Student: A histidine sits among charged side chains on a helix of my target, a DUF465 domain-containing protein from Wenzhouxiangellaceae. How does an 85-residue minibinder meet that surface?

The target is: MSQSVIEKFRKFLSREERERILKREKLHKILKKMRKKQKELEEELAECHDVETASKLRKKIRILQEQRRKGTEMLAELRRLARQAEGGSHQSR

The starting binder is: SGETEEEAEDRMDREISIAKALIESGEAGLKFVKANRKNATEESLEAFKESQRKIYQKKDPALSDSDIERVLNFVIAMMKQALAQ

Structure prediction before any mutation:
Amino acid sequence: MSQSVIEKFRKFLSREERERILKREKLHKILKKMRKKQKELEEELAECHDVETASKLRKKIRILQEQRRKGTEMLAELRRLARQAEGGSHQSR
Amino acid sequence: SGETEEEAEDRMDREISIAKALIESGEAGLKFVKANRKNATEESLEAFKESQRKIYQKKDPALSDSDIERVLNFVIAMMKQALAQ
């Protein structure tokens, strides 16, 4: 049995694909907020003269960097899943 | 050398906006095909494309005019294939 172009159209428009797009949007907005927070902490660190306060700021920045790295990997995975949902046809070059 | 973080965020904003536009205009396109299987002409397809272009030009600042054209050309191509069936 062959798939019609209409069935490809319907798969492309599926509820699952919409949910993945919404998850990508939500995660992307969170990552943007984390980048802005990290920049704020880096600016605080640059003006900081107290050794113990600077050490605490560096720890906060490292945690945020790791969270952002994990979030970026999740976003990349959601993008890959969206491509797989296009079905079994080759992507054109 | 590489893309800055801000440039990557802008690219992702644009990619998400393109994906949403494809879904929304694709839904409208499928609806059009179902309603117009025997009556569609090149003129009616161009009118459909123009109505969709106006929606996205107004609605989404992350989409450039060229992004909108690429999205709508893809949807129109899918619609033409479905109508030829």

Tutor: Its first helix crosses that histidine, His28, and reaches the target's hydrophobic Phe9, Phe12 and Leu13, where its third helix joins in. Every structure and outcome here is computed, not measured. Each design is compared with the parent sequence, the best so far.

Student: How would Gly26Tyr with Glu27Gln change engagement with the target?

Tutor: It weakens predicted engagement. Tyr26 rests on target Phe9 and Leu13, which glycine only grazes, but Gln27 gives up contact with target Leu13 and a salt bridge to Arg18. Binder Met79 also leaves Phe9.

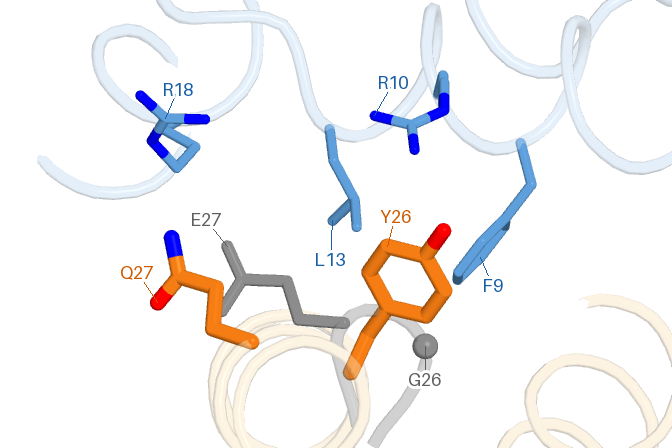
Gly26Tyr and Glu27Gln near target Phe9, Leu13 and Arg18, with old side chains gray, new ones orange and target residues blue. Only one of the repeated predictions is pictured each time, with dashes for its possible hydrogen bonds; some don't hold up in repeat predictions, and the text doesn't count them.

Student: Do Asp13Met and Ile16Glu strengthen or weaken the complex?

Tutor: They greatly weaken the modelled complex, leaving no reliable placement. In the parent, Asp13 hydrogen-bonds to target His28 and pairs with Lys32, while Ile16 lies against Glu25 and His28. Methionine cannot keep the charge pair, and glutamate may repel Glu25.

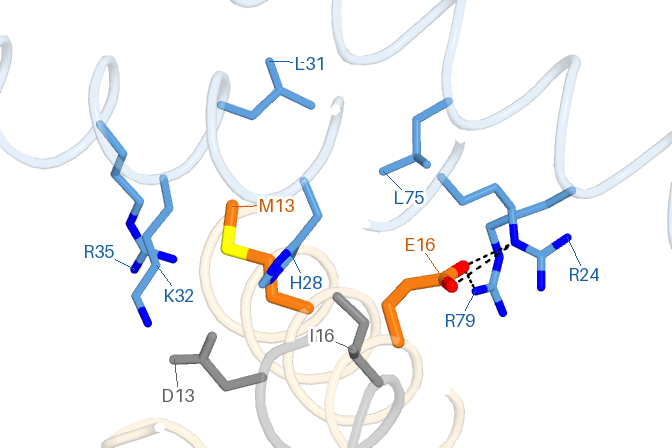
Asp13Met and Ile16Glu near target His28 and Lys32.

Student: Is Glu5Asp, Leu30Phe, Lys34Arg and Gln85Leu a gain-of-binding combination?

Tutor: No, predicted binding is about neutral. Asp5 keeps the salt bridge to target Arg68, and Phe30 covers Phe9 and Leu13 as leucine does. Arg34 and Leu85 make no lasting contact. The parent stays.

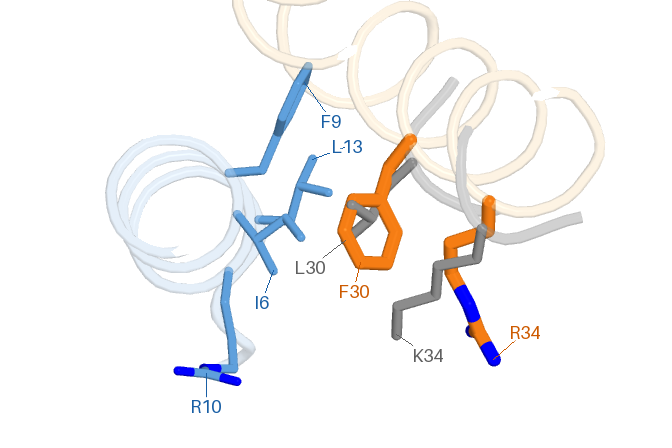
Leu30Phe and Lys34Arg near target Phe9, Arg10 and Leu13.

Student: Should I prioritize Glu9Gln with Leu22Met?

Tutor: No, predicted binding falls. Gln9 trades a salt bridge with target Arg35 for a hydrogen bond and loses a backbone hydrogen bond with His28. Met22 still touches target Phe12, so the missing charge beside a basic patch is the likelier cause.

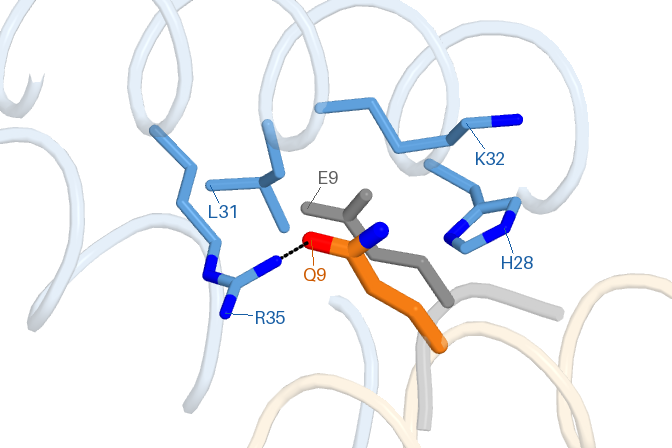
Glu9Gln near target His28, Lys32 and Arg35.

Student: What is the expected outcome of Asp13Glu with Val33Ile?

Tutor: Probably diminished binding. Glu13 still pairs with target Lys32 but loses the hydrogen bond to His28, and binder Met12 slips off that histidine too. Position 33 has no steady contact either way. Aspartate's shorter reach may suit this spot.

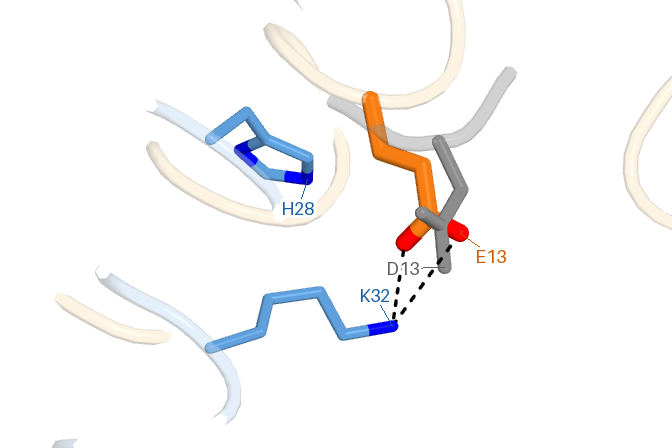
Asp13Glu beside target His28 and Lys32.

Student: Are Ile16His and Glu27Asp gain-of-affinity substitutions?

Tutor: No, predicted affinity drops sharply, and the binder's position becomes uncertain. A polar ring replaces the isoleucine against target Glu25 and His28, while the acid that pairs with Arg18 is shortened. Either could contribute.

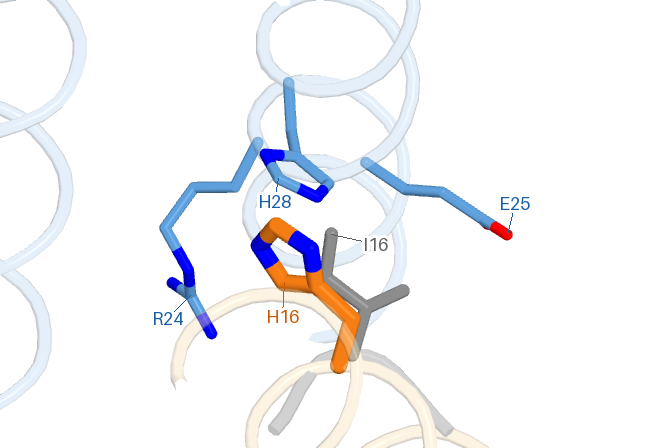
Ile16His near target Arg24, Glu25 and His28.

Student: How would Asp13His, Glu27Trp, Leu30Phe and Val75Tyr change engagement?

Tutor: They weaken it greatly in the prediction, with no dependable arrangement. The acids that pair with target Lys32 and Arg18 both go, and three large rings may crowd the patch around Phe9 and Leu13.

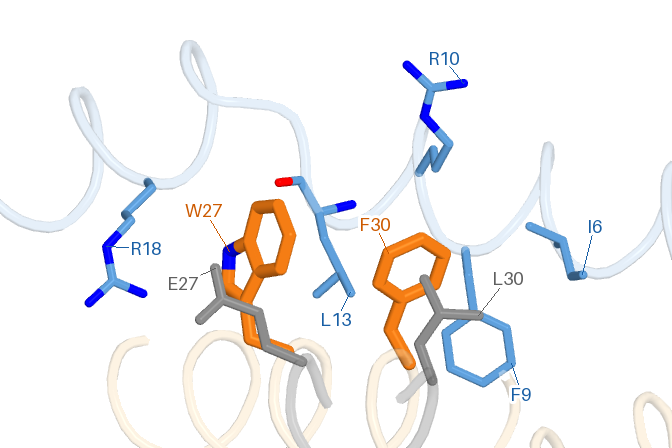
Glu27Trp and Leu30Phe near target Phe9, Leu13 and Arg18.

Student: Do Ile16Lys and Lys20Phe strengthen or weaken the complex?

Tutor: They weaken the predicted complex severely, and no trustworthy pose emerges. Both parent residues meet target Glu25, Ile16 by packing and Lys20 by a salt bridge. Moving the positive charge one helical turn apparently cannot replace that arrangement.

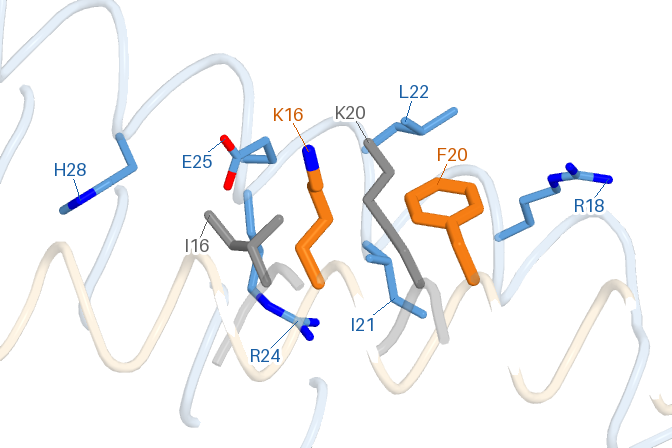
Ile16Lys and Lys20Phe near target Ile21, Glu25 and His28.

Student: Should Glu6Asp with Glu27Gln count as a gain-of-binding variant?

Tutor: No, it loses much of its predicted binding and has no settled placement. Gln27 again removes the charge facing target Arg18, while the parent's Glu6 only brushes Arg35. These contacts do not explain so large a fall.

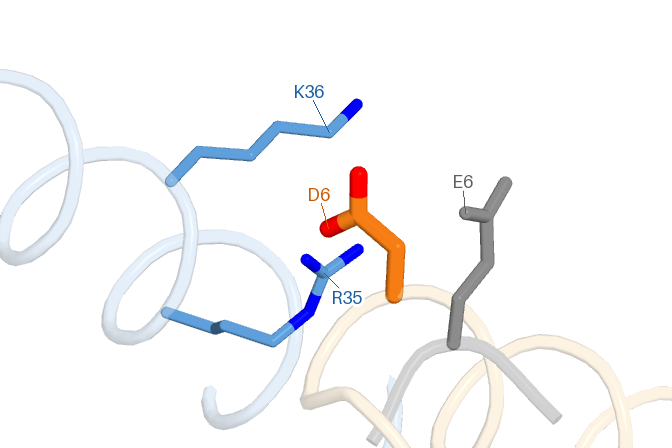
Glu6Asp near target Arg35 and Lys36, with the variant laid onto the earlier design's pose.

Student: Should I prioritize Leu22Arg with Ala82Trp?

Tutor: Yes, predicted binding rises, and this becomes the parent sequence. Ala82 hardly reaches target Val5 and Ile6, whereas tryptophan lies against Ile6. Arg22 keeps leucine's contact with target Phe12. The added hydrophobic cover plausibly helps, though neither mutation appears alone.

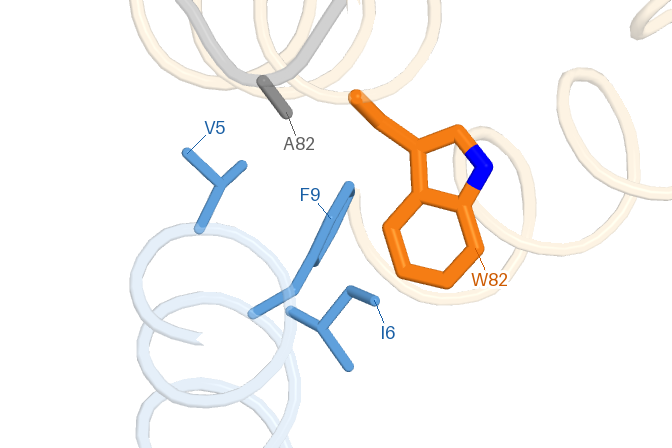
Ala82Trp near target Val5, Ile6 and Phe9.

Student: What is the expected outcome of Glu6Asp, Leu30Val, Met79Phe and Gln85Phe?

Tutor: Probably reduced binding. Asp6 gains salt bridges to target Arg35, Lys39 and Arg68, but binder Glu9 leaves His28 and Lys32. Phe79 still meets target Phe9, while the smaller Val30 scarcely reaches Phe9 or Leu13, and Phe85 loses a hydrogen bond to Ser2's backbone. Extra charge pairs do not seem to repay those losses.

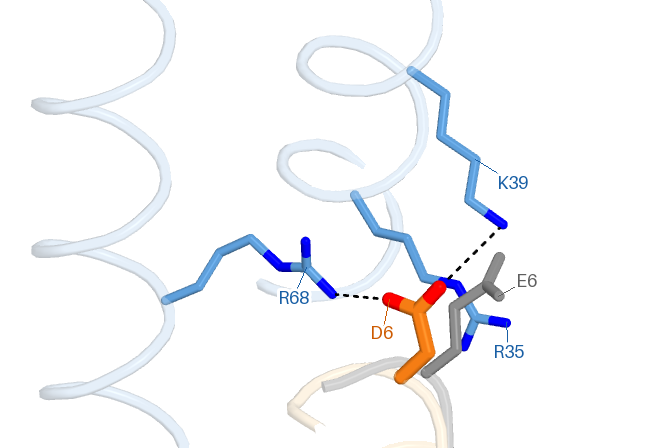
Glu6Asp near target Arg35, Lys39 and Arg68, with the old binder laid onto the new pose.

Student: Are Glu9Asp and Arg11Glu gain-of-affinity substitutions?

Tutor: No, computed affinity is essentially unchanged, so the parent stays. Asp9 preserves the salt bridge to target Arg35. Glu11 removes a like charge near target Arg79 but forms no bridge. Binder Glu5 loses its pairing with Arg68 and Trp82 its contact with Ile6, perhaps cancelling any benefit.

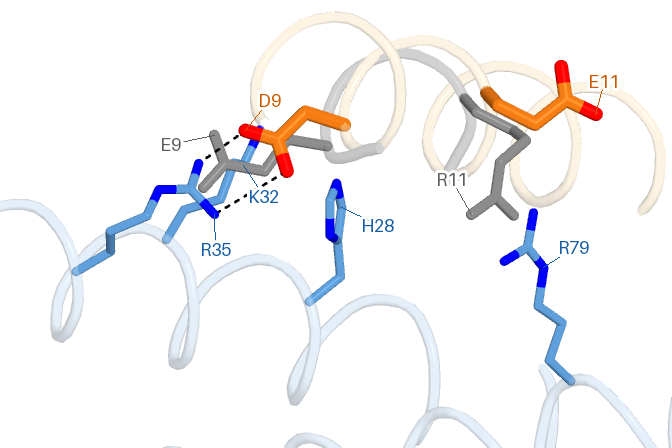
Glu9Asp and Arg11Glu near target His28, Arg35 and Arg79.

Student: How would Glu9Lys, Asp13Glu, Ala19Gln and Phe74Glu change engagement?

Tutor: Predicted engagement is far weaker, with no credible pose. Lys9 brings positive charge toward target Lys32 and Arg35, and Glu13 lengthens the partner of His28. Gln19 and Glu74 put polar groups where the parent touches target Ile21 and Phe12. Any of these could hurt.

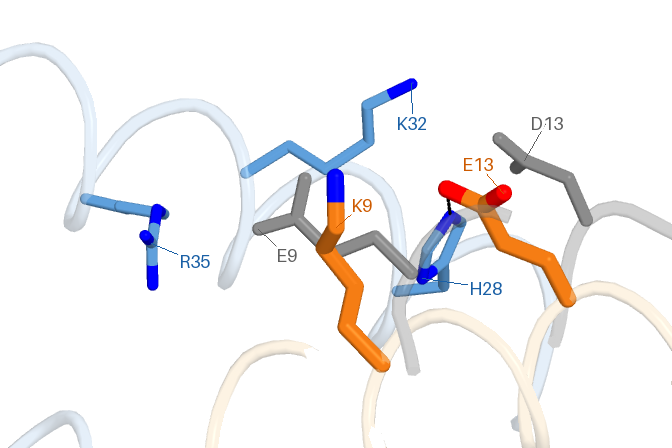
Glu9Lys and Asp13Glu near target His28, Lys32 and Arg35.

Student: Do Glu6Arg and Glu27Phe strengthen or weaken the complex?

Tutor: Neither, as modelled, and the parent stays. Arg6 finds no stable partner, and binder Leu30 loses target Leu13. Phe27 lies against Leu13 and Arg18 without glutamate's salt bridge, which suggests that bridge is dispensable.

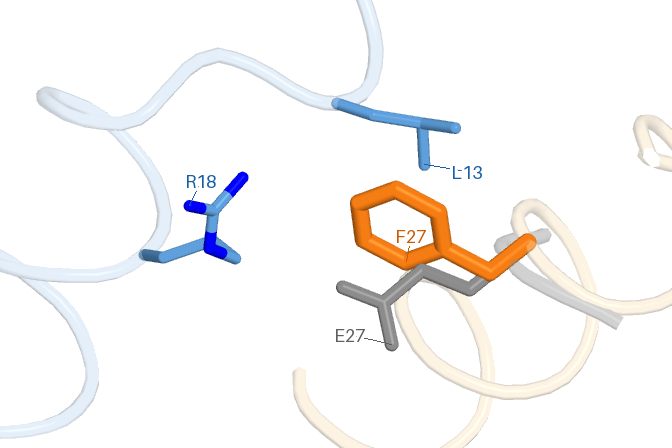
Glu27Phe beside target Leu13 and Arg18.

Student: Is Glu9Tyr with Ile16Pro a gain-of-binding variant?

Tutor: No, the predicted loss is large, and the binder has no clear placement. Tyrosine removes the charge facing target Arg35. Proline lacks the backbone hydrogen a helix needs, so it may distort the stretch crossing Glu25 and His28.

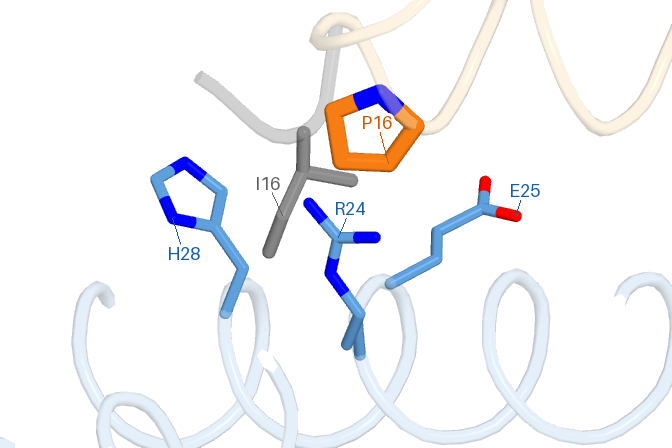
Ile16Pro near target Arg24, Glu25 and His28.

Student: Should I prioritize Asp13Leu with Trp82Val?

Tutor: No, expected binding falls steeply, leaving the pose unresolved. Leucine can neither hydrogen-bond to target His28 nor pair with Lys32, and valine offers much less surface to Ile6 than tryptophan.

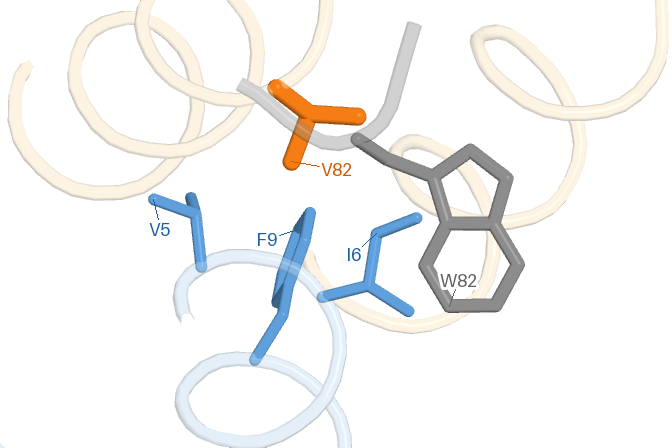
Trp82Val near target Val5, Ile6 and Phe9.

Student: What is the expected outcome of Met12Gln with Ile23Gln?

Tutor: Probably improved binding, and both are carried into the parent sequence. Gln12 keeps target His28 and Leu75, gives up Arg79 and adds a hydrogen bond to Arg24. Gln23 keeps Arg18 and Ile21, exchanging packing on Phe12 and Leu13 for a hydrogen bond to Phe12's backbone. Glutamine may suit these mixed surfaces because it can both pack and bond.

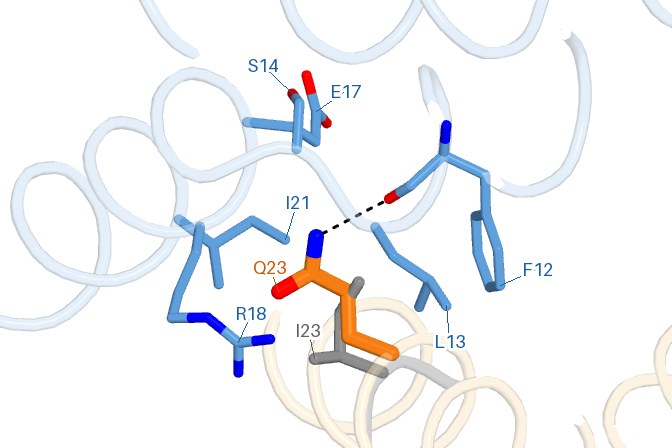
Ile23Gln near target Phe12, Leu13, Arg18 and Ile21.

Student: Are Glu5Gln, Gln23Tyr, Gly26Leu and Glu27Lys gain-of-affinity substitutions?

Tutor: Together, yes: predicted affinity improves, giving a new parent sequence. Tyr23 spreads over target Phe12, Leu13, Glu17, Arg18 and Ile21 and hydrogen-bonds to Leu13's backbone. Leu26 covers Phe9, Phe12 and Leu13, which glycine only skims. That fuller packing may outweigh Lys27's loss of the Arg18 bridge. Gln5 swaps its salt bridge with target Arg68 for a hydrogen bond to that residue's backbone, while binder Glu9 leaves His28 and gains a bridge to Arg68, and Asp10 gains one to Arg35.

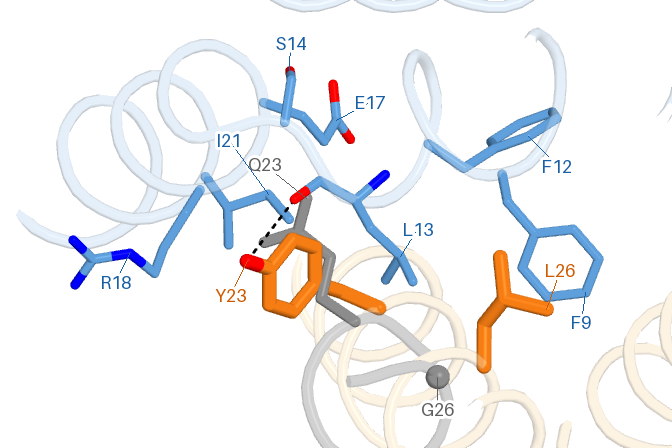
Gln23Tyr and Gly26Leu near target Phe9, Phe12, Leu13, Arg18 and Ile21.

Student: How would Glu6Asp with Ile16Arg change engagement?

Tutor: It weakens predicted engagement, despite new salt bridges from Asp6 to target Arg35 and Lys39 and from Arg16 to Glu25. Arg16 loses isoleucine's contact with target Leu75 and comes near the like-charged Lys32. Binder Ala19 leaves Ile21, and Tyr23 loses its hydrogen bond. The snug fit may matter more than the added charge pairs.

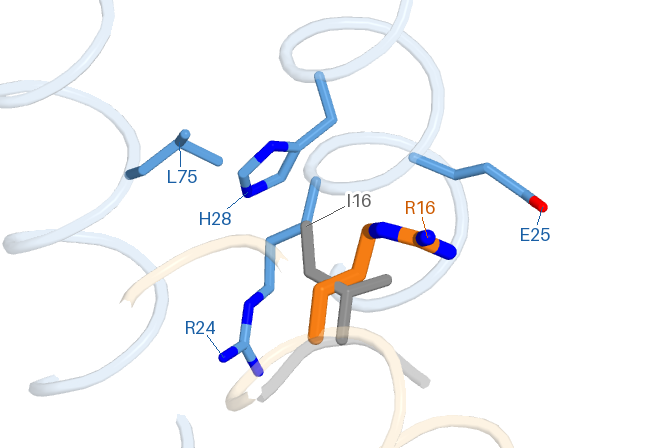
Ile16Arg near target Arg24, Glu25, His28 and Leu75.

Student: Which design is best overall?

Tutor: The one carrying Glu5Gln, Met12Gln, Leu22Arg, Ile23Tyr, Gly26Leu, Glu27Lys and Ala82Trp. It is predicted to bind far better than the start, with a confidently modelled interface.

Its sequence is: SGETQEEAEDRQDREISIAKARYESLKAGLKFVKANRKNATEESLEAFKESQRKIYQKKDPALSDSDIERVLNFVIAMMKQWLAQ

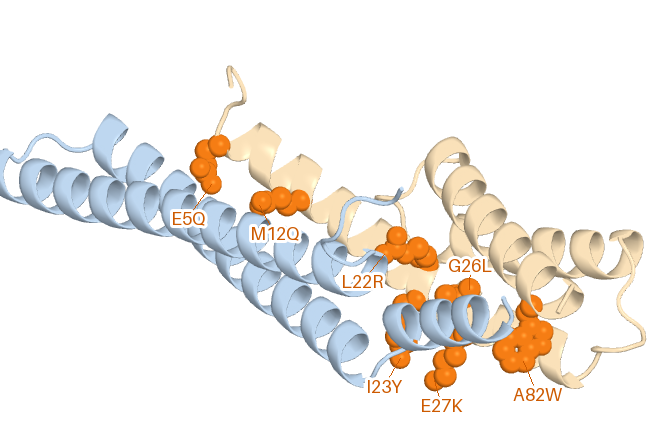
The final complex, with the target pale blue, the binder pale orange and side chains that differ from the start as orange spheres.

Student: So what does this target want from a binder?

Tutor: The predictions favor broad hydrophobic cover of target Phe9, Phe12 and Leu13, supplied by binder Tyr23, Leu26, Leu30, Phe74 and Met78, with a large ring at 82 against Val5 and Phe9. In the middle, they favor Ile16 and the short acid Asp13 against target His28, with Gln12 packing and hydrogen-bonding nearby. Around these, they favor complementary charges: acids at binder 6, 9 and 10 for target Arg35 and Arg68, Glu15 for Arg79, Lys20 for Glu25 and Arg22 for Glu86. Position 27 need not be acidic.

They argue against replacing Asp13 or Ile16, removing the charge at 9, shortening Glu6 or Leu30, and trading packing for salt bridges. Every design doing so fares worse, although each carries other mutations too, so the individual causes remain inferences.